# Editing an antibody against a Gryllotalpicola DUF559 domain

The starting design was an antibody Fv set against a DUF559 domain-containing protein from Gryllotalpicola. All structures and shifts in binding described here came from computation, not experiment.

Target sequence: MPEPARNRRIYGPDGRLVAIGDLVYEKLKIVIEYEGERWHKDPWSVIDVDRYNKLVLLGWSIIRVRKHHTAADVERMVGEALALRGWRG

Starting design: VH: EVQLLESGGGVVQPGGSLRLSCAASGFTFSDADFNWVRQAPGRGLEWVSAIFGGDDTTYYADSVKGRFTISRDNSKNTLYLQMNSLRAEDTAVYYCAKEKTNYDSDHLQSGLEYWGQGTLVTVSS VL: DIVMTQSPLSLPVTPGEPASISCRSSQSLQFEEGLYFLDWYLQKPGQSPQLLIYLASNRDSGVPDRFSGSGSGTDFTLKISRVEAEDVGVYYCMQSIFFPATFGQGTRLEIK

The predicted pose of the binder on its target:
């Protein structure tokens, strides 16, 4: 799988900052967000409802990762999102 | 110790080209976000371009879009600015700058934390 | 593009006295409540710029506590509680919530 950008700023069409994603594939418009935040110390990686809706309206796929997901779960979910977006490893 | 060192400036005629380099050390180069900022003699600061770590997404000021290309070579820890179709108004000291780490455990960090010493580009007939 | 307007453009100050520099943006710099993408930089004579304040109010490492930033929305202020001779230079605000990023015109602080 390709290497994502970490802690990447995501800008809207008007040039304004919309979100700061934990892992981002900018060209494919995929963002991965790690939820379950007690052990995370990055409050800017948490997407609230309004920001989530904005990303969806801008055509982003959002993968929400909870503490119970294994590394294999994450790889499978990301691989499916990449395939749906046309990435051919 | 973070260090940034620009080079490649000089005198060039209008319509000419130059490539600026910024050699970097003291941090993980491929993860870092970089900017070029310029300052015409006796004038203020003007943002020119940025490149993000990871996927190398790039952004440009309207005044340079289509003429300048920011890039990096991770194997050489070097940032570049290719400047084509140069004009008199491009005369400036060009700085490379490294952005702060995007976050710490409890709050977001931002800003152009480290700057090189600059390299002078003069576009003159 | 977002226009950043500083005032005053020239600021003569007696050492030991306070100084205040204003920066106004043509659009809000708010990312979310309490968080504004507004930085302050100082360029001392003959030197490269250095970061003073990021996200409107956070001092960068090593910046003396006589420097403070405040403001919200479109109006921001840099204050120096007691100006010292080493504070001489040009102060710039910069926004980074919109591309292209933009600087103010600069405020030249001088000892009178």
């Amino acid at each position: 799988m390709p290497e994502p950008a970490r802690n990447r700023r995501i800008y809207g069409p008007d040039g304004r900052l919309v979100a700061i994603g934990d892992l981002v594939y900018e060209k494919l418009k995929i963002v991965i967000e790690y939820e379950g935040e007690r052990w995370h110390k990055d409050p800017w990686s948490v997407i609230d409802v309004d920001r989530y809706n904005k990303l969806v309206l801008l055509g982003w796929s959002i993968i929400r990762v909870r503490k119970h997901h294994t590394a294999a779960d994450v790889e499978r979910m990301v691989g499916e999102a990449l395939a749906l977006r046309g990435w051919r490893g | 110790e973070v260090q940034l060192l620009e080079s490649g400036g000089g005198v060039v005629q209008p319509g000419g080209s130059l490539r600026l380099s910024c050699a970097a050390s003291g941090f993980t180069f491929s993860d870092a976000d970089f900017n070029w900022v310029r300052q015409a003699p006796g004038r203020g600061l003007e943002w020119v371009s940025a490149i993000f770590g990871g996927d190398d997404t790039t952004y440009y000021a309207d005044s340079v879009k289509g003429r300048f290309t920011i890039s990096r070579d991770n194997s050489k820890n070097t940032l570049y600015l290719q400047m084509n179709s140069l004009r008199a108004e491009d005369t400036a000291v060009y700085y490379c700058a490294k952005e702060k780490t995007n976050y710490d455990s409890d709050h977001l960090q931002s800003g152009l934390e480290y700057w090189g010493q600059g390299t002078l580009v003069t576009v003159s007939s | 593009d977002i226009v950043m307007t500083q005032s005053p453009l020239s600021l003569p100050v007696t050492p030991g006295e306070p100084a205040s520099i204003s920066c106004r943006s043509s659009q809000s710099l708010q990312f979310e409540e309490g968080l504004y993408f507004l930085d302050w930089y100082l360029q001392k004579p003959g030197q490269s710029p250095q970061l003073l304040i990021y996200l409107a109010s956070n001092r960068d490492s090593g910046v003396p506590d006589r420097f403070s930033g405040s403001g919200s929305g479109t109006d921001f202020t840099l204050k120096i509680s007691r100006v010292e001779a080493e504070d001489v230079g040009v102060y710039y605000c910069m926004q980074s919530i919109f591309f292209p990023a933009t600087f103010g015109q600069g405020t030249r602080l001088e000892i009178k």

Numbering runs sequentially along each chain, and residues with no chain named belong to the target.

The heavy chain sat over the target's N-terminal stretch. Heavy-chain Asp55 and Glu99 formed salt bridges with Arg8 and Arg9 respectively, while heavy-chain Phe52 lay against both arginines and Tyr11. The light chain covered the segment that follows. Light-chain Phe31 rested on Leu17 through Ile20, light-chain Glu32 paired with Arg51, and CDR-L3 made backbone hydrogen bonds to Tyr11, Gly15 and Leu17.

Each candidate was built on, and compared with, the best design so far, called the reference.

## 1. Heavy-chain Gly54 to Ala and light-chain Phe37 to Val

The first candidate combined heavy-chain Gly54 to Ala with light-chain Phe37 to Val, and predicted affinity was essentially unchanged. In CDR-H2, the glycine had only grazed Ala5, whereas the alanine met Glu26 and Lys27. In CDR-L1, valine gave up most of the phenylalanine's contact with Leu17. The binder also moved, bringing heavy-chain Tyr59 to Gly12 and Gly15. Gains and losses may have cancelled, and the starting design remained the reference.

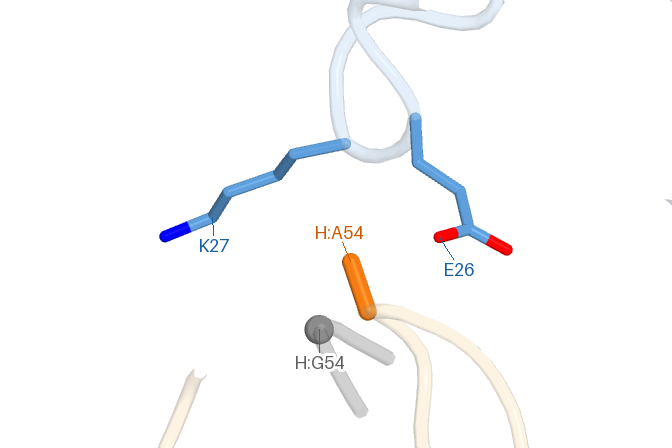
Heavy-chain Gly54 to Ala near Glu26 and Lys27, with the old binder laid onto the new pose, the old side chain gray, the new one orange and target residues blue. Each close-up shows one of several predicted models, with close polar atoms joined by dashes; some don't hold up in repeat predictions, and the text doesn't count them.

## 2. Heavy-chain Asn102 to Tyr and light-chain Ser96 to Lys

Heavy-chain Asn102 to Tyr, together with light-chain Ser96 to Lys, ranked level with the reference. The CDR-H3 tyrosine traded the asparagine's contact with Asn7 for packing and a hydrogen bond at Arg9. The CDR-L3 lysine kept the backbone bond to Tyr11 but put a positive charge near that same arginine, possibly offsetting any benefit. Neither edit was kept.

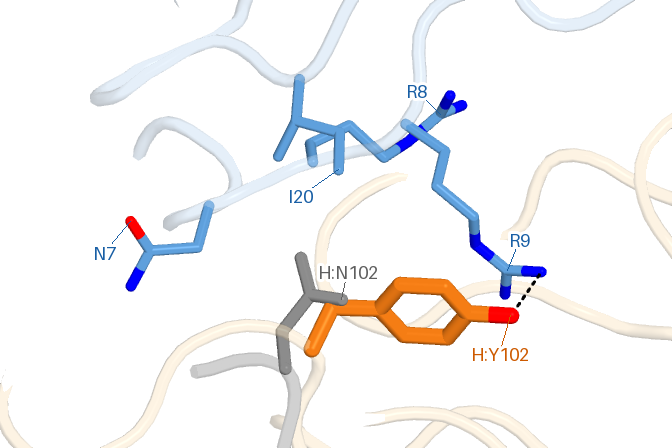
Heavy-chain Asn102 to Tyr, with Asn7, Arg8, Arg9 and Ile20.

## 3. Heavy-chain Tyr103 to Met

Changing heavy-chain Tyr103 to Met made no real difference to the prediction. The CDR-H3 tyrosine had only brushed Asn7, and methionine did little more, skimming Asn7 and Arg38. Heavy-chain Phe52 lost its contact with Arg9 at no evident cost, and the reference stood.

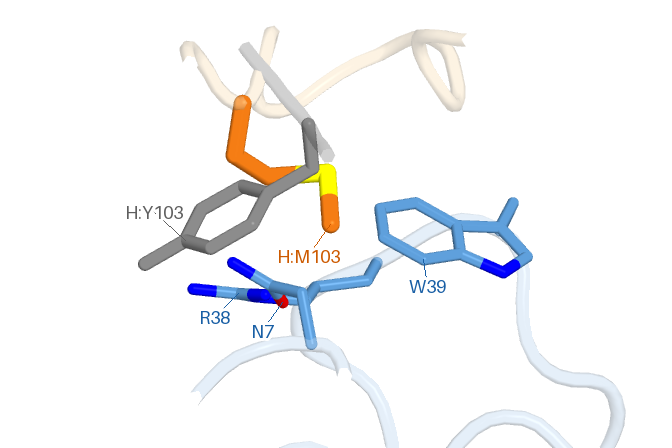
Heavy-chain Tyr103 to Met near Asn7, Arg38 and Trp39, with the old binder laid onto the new pose.

## 4. Light-chain Phe37 to Asp

With light-chain Phe37 to Asp, the modelled interaction was about as strong as before. Aspartate still touched Leu17 and added a salt bridge to Arg9. As the binder resettled, the heavy chain gained contacts at Asn7 and Arg8, but light-chain Phe31 came off Val18 and Ala19. Polar contacts seem to have been bought with hydrophobic ones, and the edit was set aside.

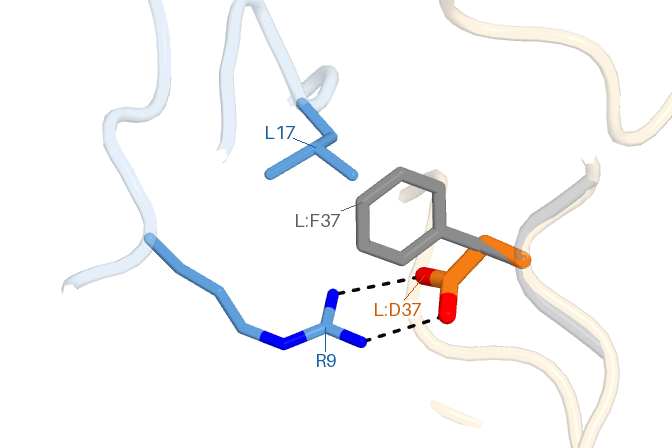
Light-chain Phe37 to Asp beside Arg9 and Leu17, with the old binder laid onto the new pose.

## 5. Heavy-chain His107 to Glu

Heavy-chain His107 to Glu came out ahead in the prediction. The CDR-H3 histidine had made no consistent contact, and glutamate merely grazed Asn7, so the effect was probably indirect. The binder shifted, and heavy-chain Asp106 formed a salt bridge with Arg6. Heavy-chain Tyr59 settled against Gly15 and hydrogen-bonded to the Gly12 backbone, while heavy-chain Phe52 left Arg8 and Arg9. This candidate became the reference.

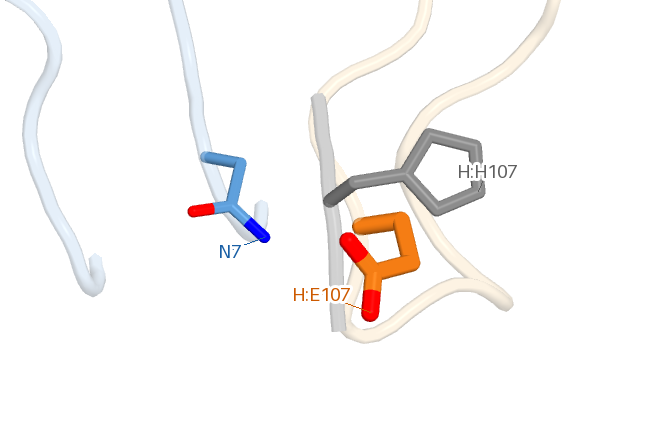
Heavy-chain His107 to Glu near Asn7, with the old binder laid onto the new pose.

## 6. Heavy-chain Tyr59 to Ala and light-chain Phe99 to Tyr

Predicted affinity decreased when heavy-chain Tyr59 to Ala was paired with light-chain Phe99 to Tyr. The CDR-H2 tyrosine had covered Tyr11 and Gly15 and bonded to the Gly12 backbone, all beyond alanine's reach. The new CDR-L3 tyrosine kept the Tyr11 contact and the backbone bond to Gly15, but no longer lay against that glycine. Glycine leaves its backbone open to a flat ring, and losing that cover from both sides plausibly hurt. Both edits were dropped.

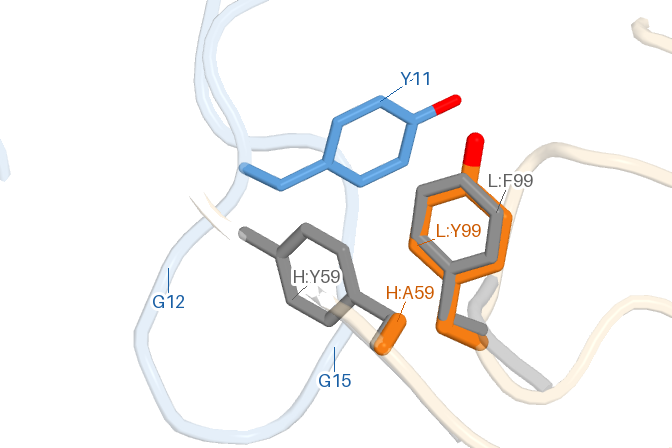
Light-chain Phe99 to Tyr and heavy-chain Tyr59 to Ala around Tyr11, Gly12 and Gly15.

## 7. Heavy-chain Ser110 to Ala

Heavy-chain Ser110 to Ala brought neither a predicted gain nor a loss. The CDR-H3 serine had been only marginally in touch with Arg9, and alanine made no lasting contact. The hydroxyl apparently contributed little here, and the reference was retained.

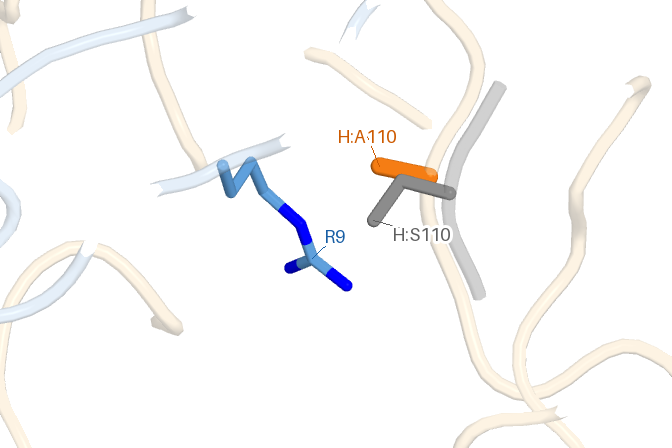
Heavy-chain Ser110 to Ala beside Arg9.

## 8. Heavy-chain Glu107 to Lys

A charge reversal, heavy-chain Glu107 to Lys, ranked about the same as the reference. Lysine grazed Asn7 just as glutamate had. This suggested that the earlier predicted gain owed more to replacing histidine than to adding negative charge. Glutamate stayed.

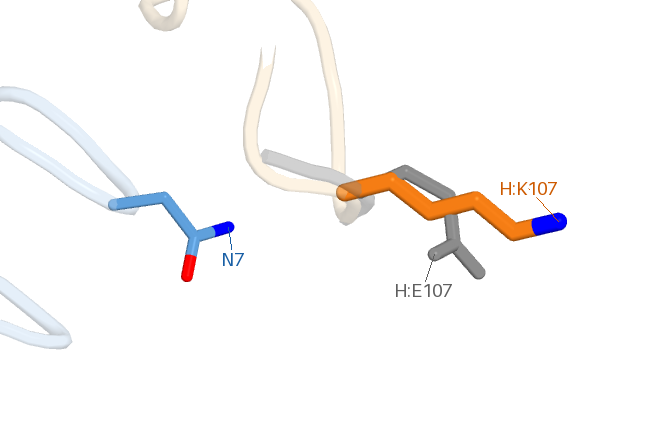
Heavy-chain Glu107 to Lys near Asn7.

## 9. Heavy-chain Phe52 to Ile and light-chain Phe99 to Leu

The candidate carrying heavy-chain Phe52 to Ile and light-chain Phe99 to Leu fell behind in the prediction. The CDR-H2 isoleucine lost the ring's contact with Tyr11 and scarcely reached Arg8. Leucine held on to Tyr11 and the Gly15 backbone bond but stopped covering Gly15. Elsewhere, heavy-chain Gly53 lost its bond to Arg8, and heavy-chain Asp106 its links to Arg6 and Asn7, despite new CDR-H3 contacts at Asn7 and Arg9. Branched side chains seemed poor substitutes for rings here, though either edit could have been responsible. Neither was kept.

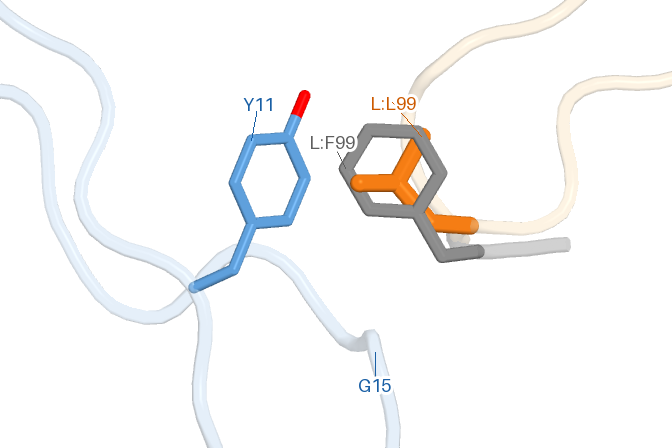
Light-chain Phe99 to Leu, with Tyr11 and Gly15.

## 10. Heavy-chain Asn102 to Asp and light-chain Glu32 to Ser

Heavy-chain Asn102 to Asp plus light-chain Glu32 to Ser left predicted affinity where it was. The asparagine's faint contact with Arg6 disappeared, and serine gave up the Arg51 salt bridge for glancing contacts with Pro43 and Trp44. Heavy-chain Asp33 switched from Arg8 to Arg9, heavy-chain Asp55 took up Arg8, and heavy-chain Tyr59 left Gly12 and Gly15. The acids' ability to exchange partners may have cushioned the losses. The reference did not change.

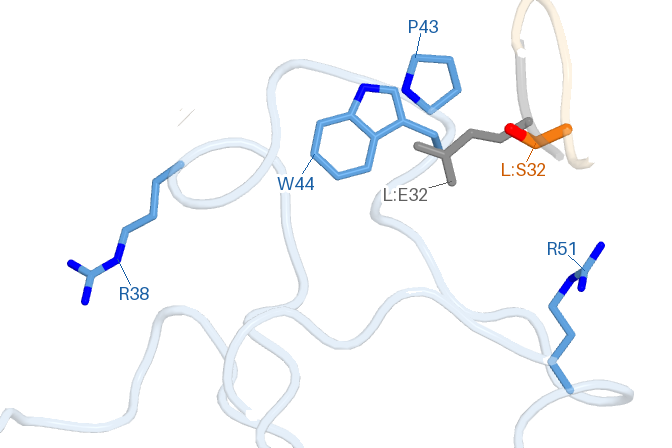
Light-chain Glu32 to Ser, with Arg38, Pro43, Trp44 and Arg51.

## 11. Heavy-chain Tyr59 to Phe and Asp106 to Leu

The modelled interaction held steady with heavy-chain Tyr59 to Phe and Asp106 to Leu. Phenylalanine preserved the packing against Tyr11 and Gly15 without the Gly12 hydrogen bond. The CDR-H3 leucine lost both the Arg6 salt bridge and the backbone bond to Asn7. These polar links therefore looked dispensable, and at heavy-chain position 59 the ring probably mattered more than its hydroxyl. The edits were not adopted.

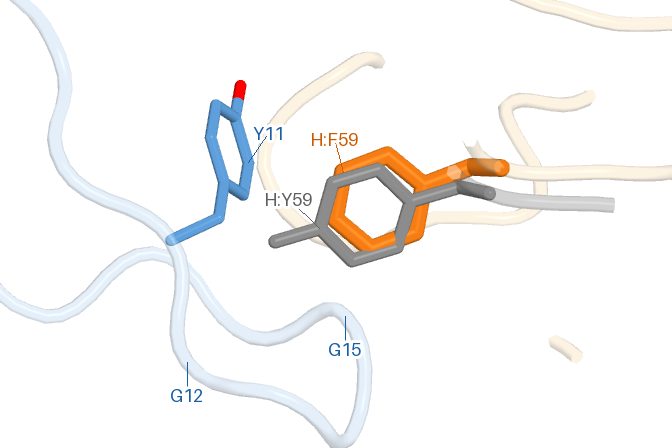
Heavy-chain Tyr59 to Phe, with Tyr11, Gly12 and Gly15.

## 12. Heavy-chain Glu99 to Asn and light-chain Phe98 to Ile

Combining heavy-chain Glu99 to Asn with light-chain Phe98 to Ile produced a tie in the prediction. The neutral CDR-H3 asparagine lost the Arg9 salt bridge, while the CDR-L3 isoleucine kept contact with Arg16 but not Gly15. The contacts did not explain why these losses cost nothing. The reference stayed in place.

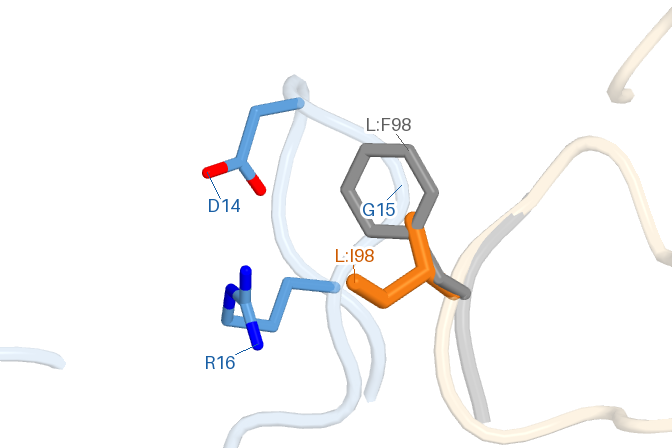
Light-chain Phe98 to Ile near Asp14, Gly15 and Arg16.

## 13. Heavy-chain Glu99 to Asp and light-chain Phe98 to Gln

Heavy-chain Glu99 to Asp with light-chain Phe98 to Gln gave a predicted gain. The shorter acid kept the Arg9 salt bridge, and heavy-chain Thr101 gained a hydrogen bond to the same arginine. Glutamine, like isoleucine before it, lay against Arg16 and let go of Gly15. Aspartate may have positioned Arg9 better, or a polar neighbour may have suited Arg16, but the effects could not be separated. Both edits entered the reference.

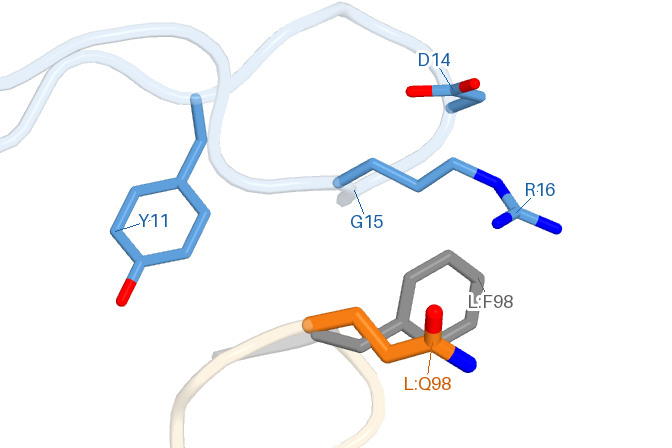
Light-chain Phe98 to Gln, with Tyr11, Asp14, Gly15 and Arg16.

## 14. Light-chain Leu35 to Ile

Light-chain Leu35 to Ile ranked no higher or lower. The CDR-L1 leucine had just brushed Ile20, and isoleucine made no persistent contact, while heavy-chain Asp55 slipped off Lys27. The position appeared peripheral, and leucine was retained.

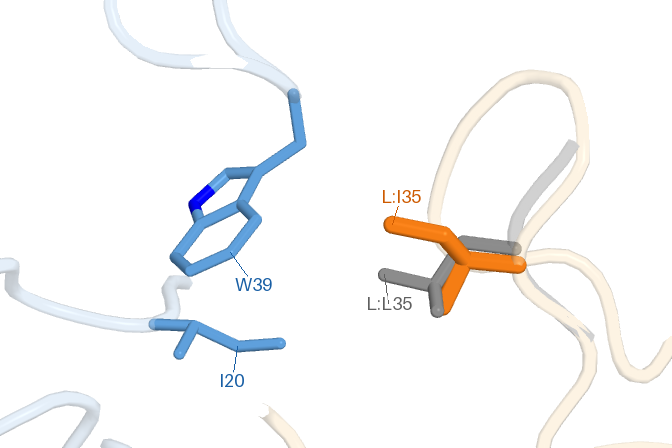
Light-chain Leu35 to Ile, with Ile20 and Trp39.

## 15. Heavy-chain Thr101 to His and light-chain Ser96 to Gly

With heavy-chain Thr101 to His and light-chain Ser96 to Gly, the modelled interaction got stronger. Threonine had bonded to Arg9, whereas the CDR-H3 histidine lay against Arg8 and hydrogen-bonded to both it and the Arg6 backbone. Glycine kept the Tyr11 backbone bond, which needs no side chain. Heavy-chain Tyr59 gained packing and a hydrogen bond at Tyr11, and heavy-chain Ser110 closed onto Arg9. An imidazole's ability to both stack and hydrogen-bond offered a plausible explanation, though glycine may also have made room. Both edits were carried forward.

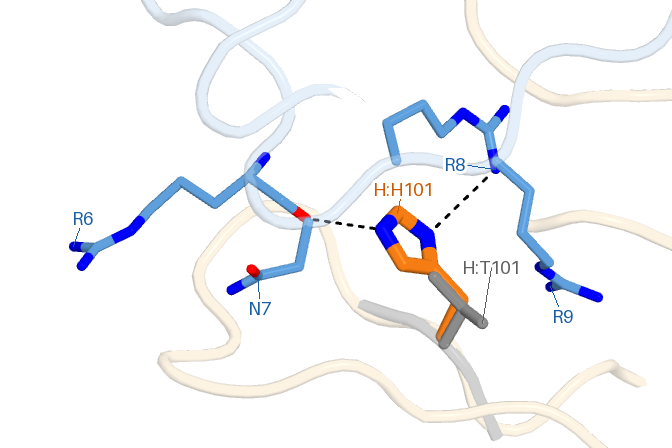
Heavy-chain Thr101 to His, with Arg6, Asn7, Arg8 and Arg9.

## The resulting design and the target's preferences

Candidate 15 was the best overall, ranking far above the start in the prediction, with a confidently modelled interface. It carried heavy-chain Glu99 to Asp, Thr101 to His and His107 to Glu, and light-chain Ser96 to Gly and Phe98 to Gln.

Final design: VH: EVQLLESGGGVVQPGGSLRLSCAASGFTFSDADFNWVRQAPGRGLEWVSAIFGGDDTTYYADSVKGRFTISRDNSKNTLYLQMNSLRAEDTAVYYCAKDKHNYDSDELQSGLEYWGQGTLVTVSS VL: DIVMTQSPLSLPVTPGEPASISCRSSQSLQFEEGLYFLDWYLQKPGQSPQLLIYLASNRDSGVPDRFSGSGSGTDFTLKISRVEAEDVGVYYCMQGIQFPATFGQGTRLEIK

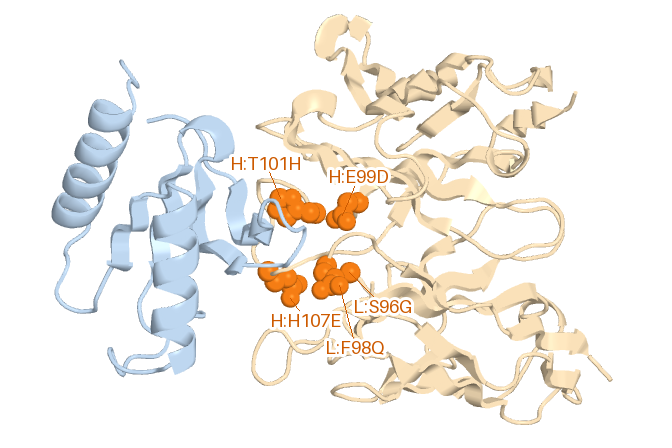
The whole final complex, with the target pale blue, the binder pale orange and side chains that differ from the start as orange spheres.

Along the target's arginine-rich strand, the predictions favored acidic and hydrogen-bonding partners: heavy-chain Asp33 at Arg8 and Arg9, heavy-chain Asp99 at Arg9, and heavy-chain His101 at Arg8 and the Arg6 backbone. Individual salt bridges were often expendable, and adding one did not ensure a predicted gain.

Around Tyr11 and Gly15, they favored aromatic rings at heavy-chain positions 52 and 59 and phenylalanine at light-chain position 99. In CDR-L3, the best design had glycine at light-chain position 96 and a polar glutamine at 98, bonded to Arg16. Light-chain Phe31, never edited, supplied hydrophobic cover from Leu17 to Ile20.

The predictions argued against histidine at heavy-chain position 107, where long side chains of either charge served, and gave no reason to place a positive charge beside Arg9. Above all, they disfavored disturbing the aromatic cluster around Tyr11 and Gly15, since both candidates that ranked lower had replaced a pair of its rings.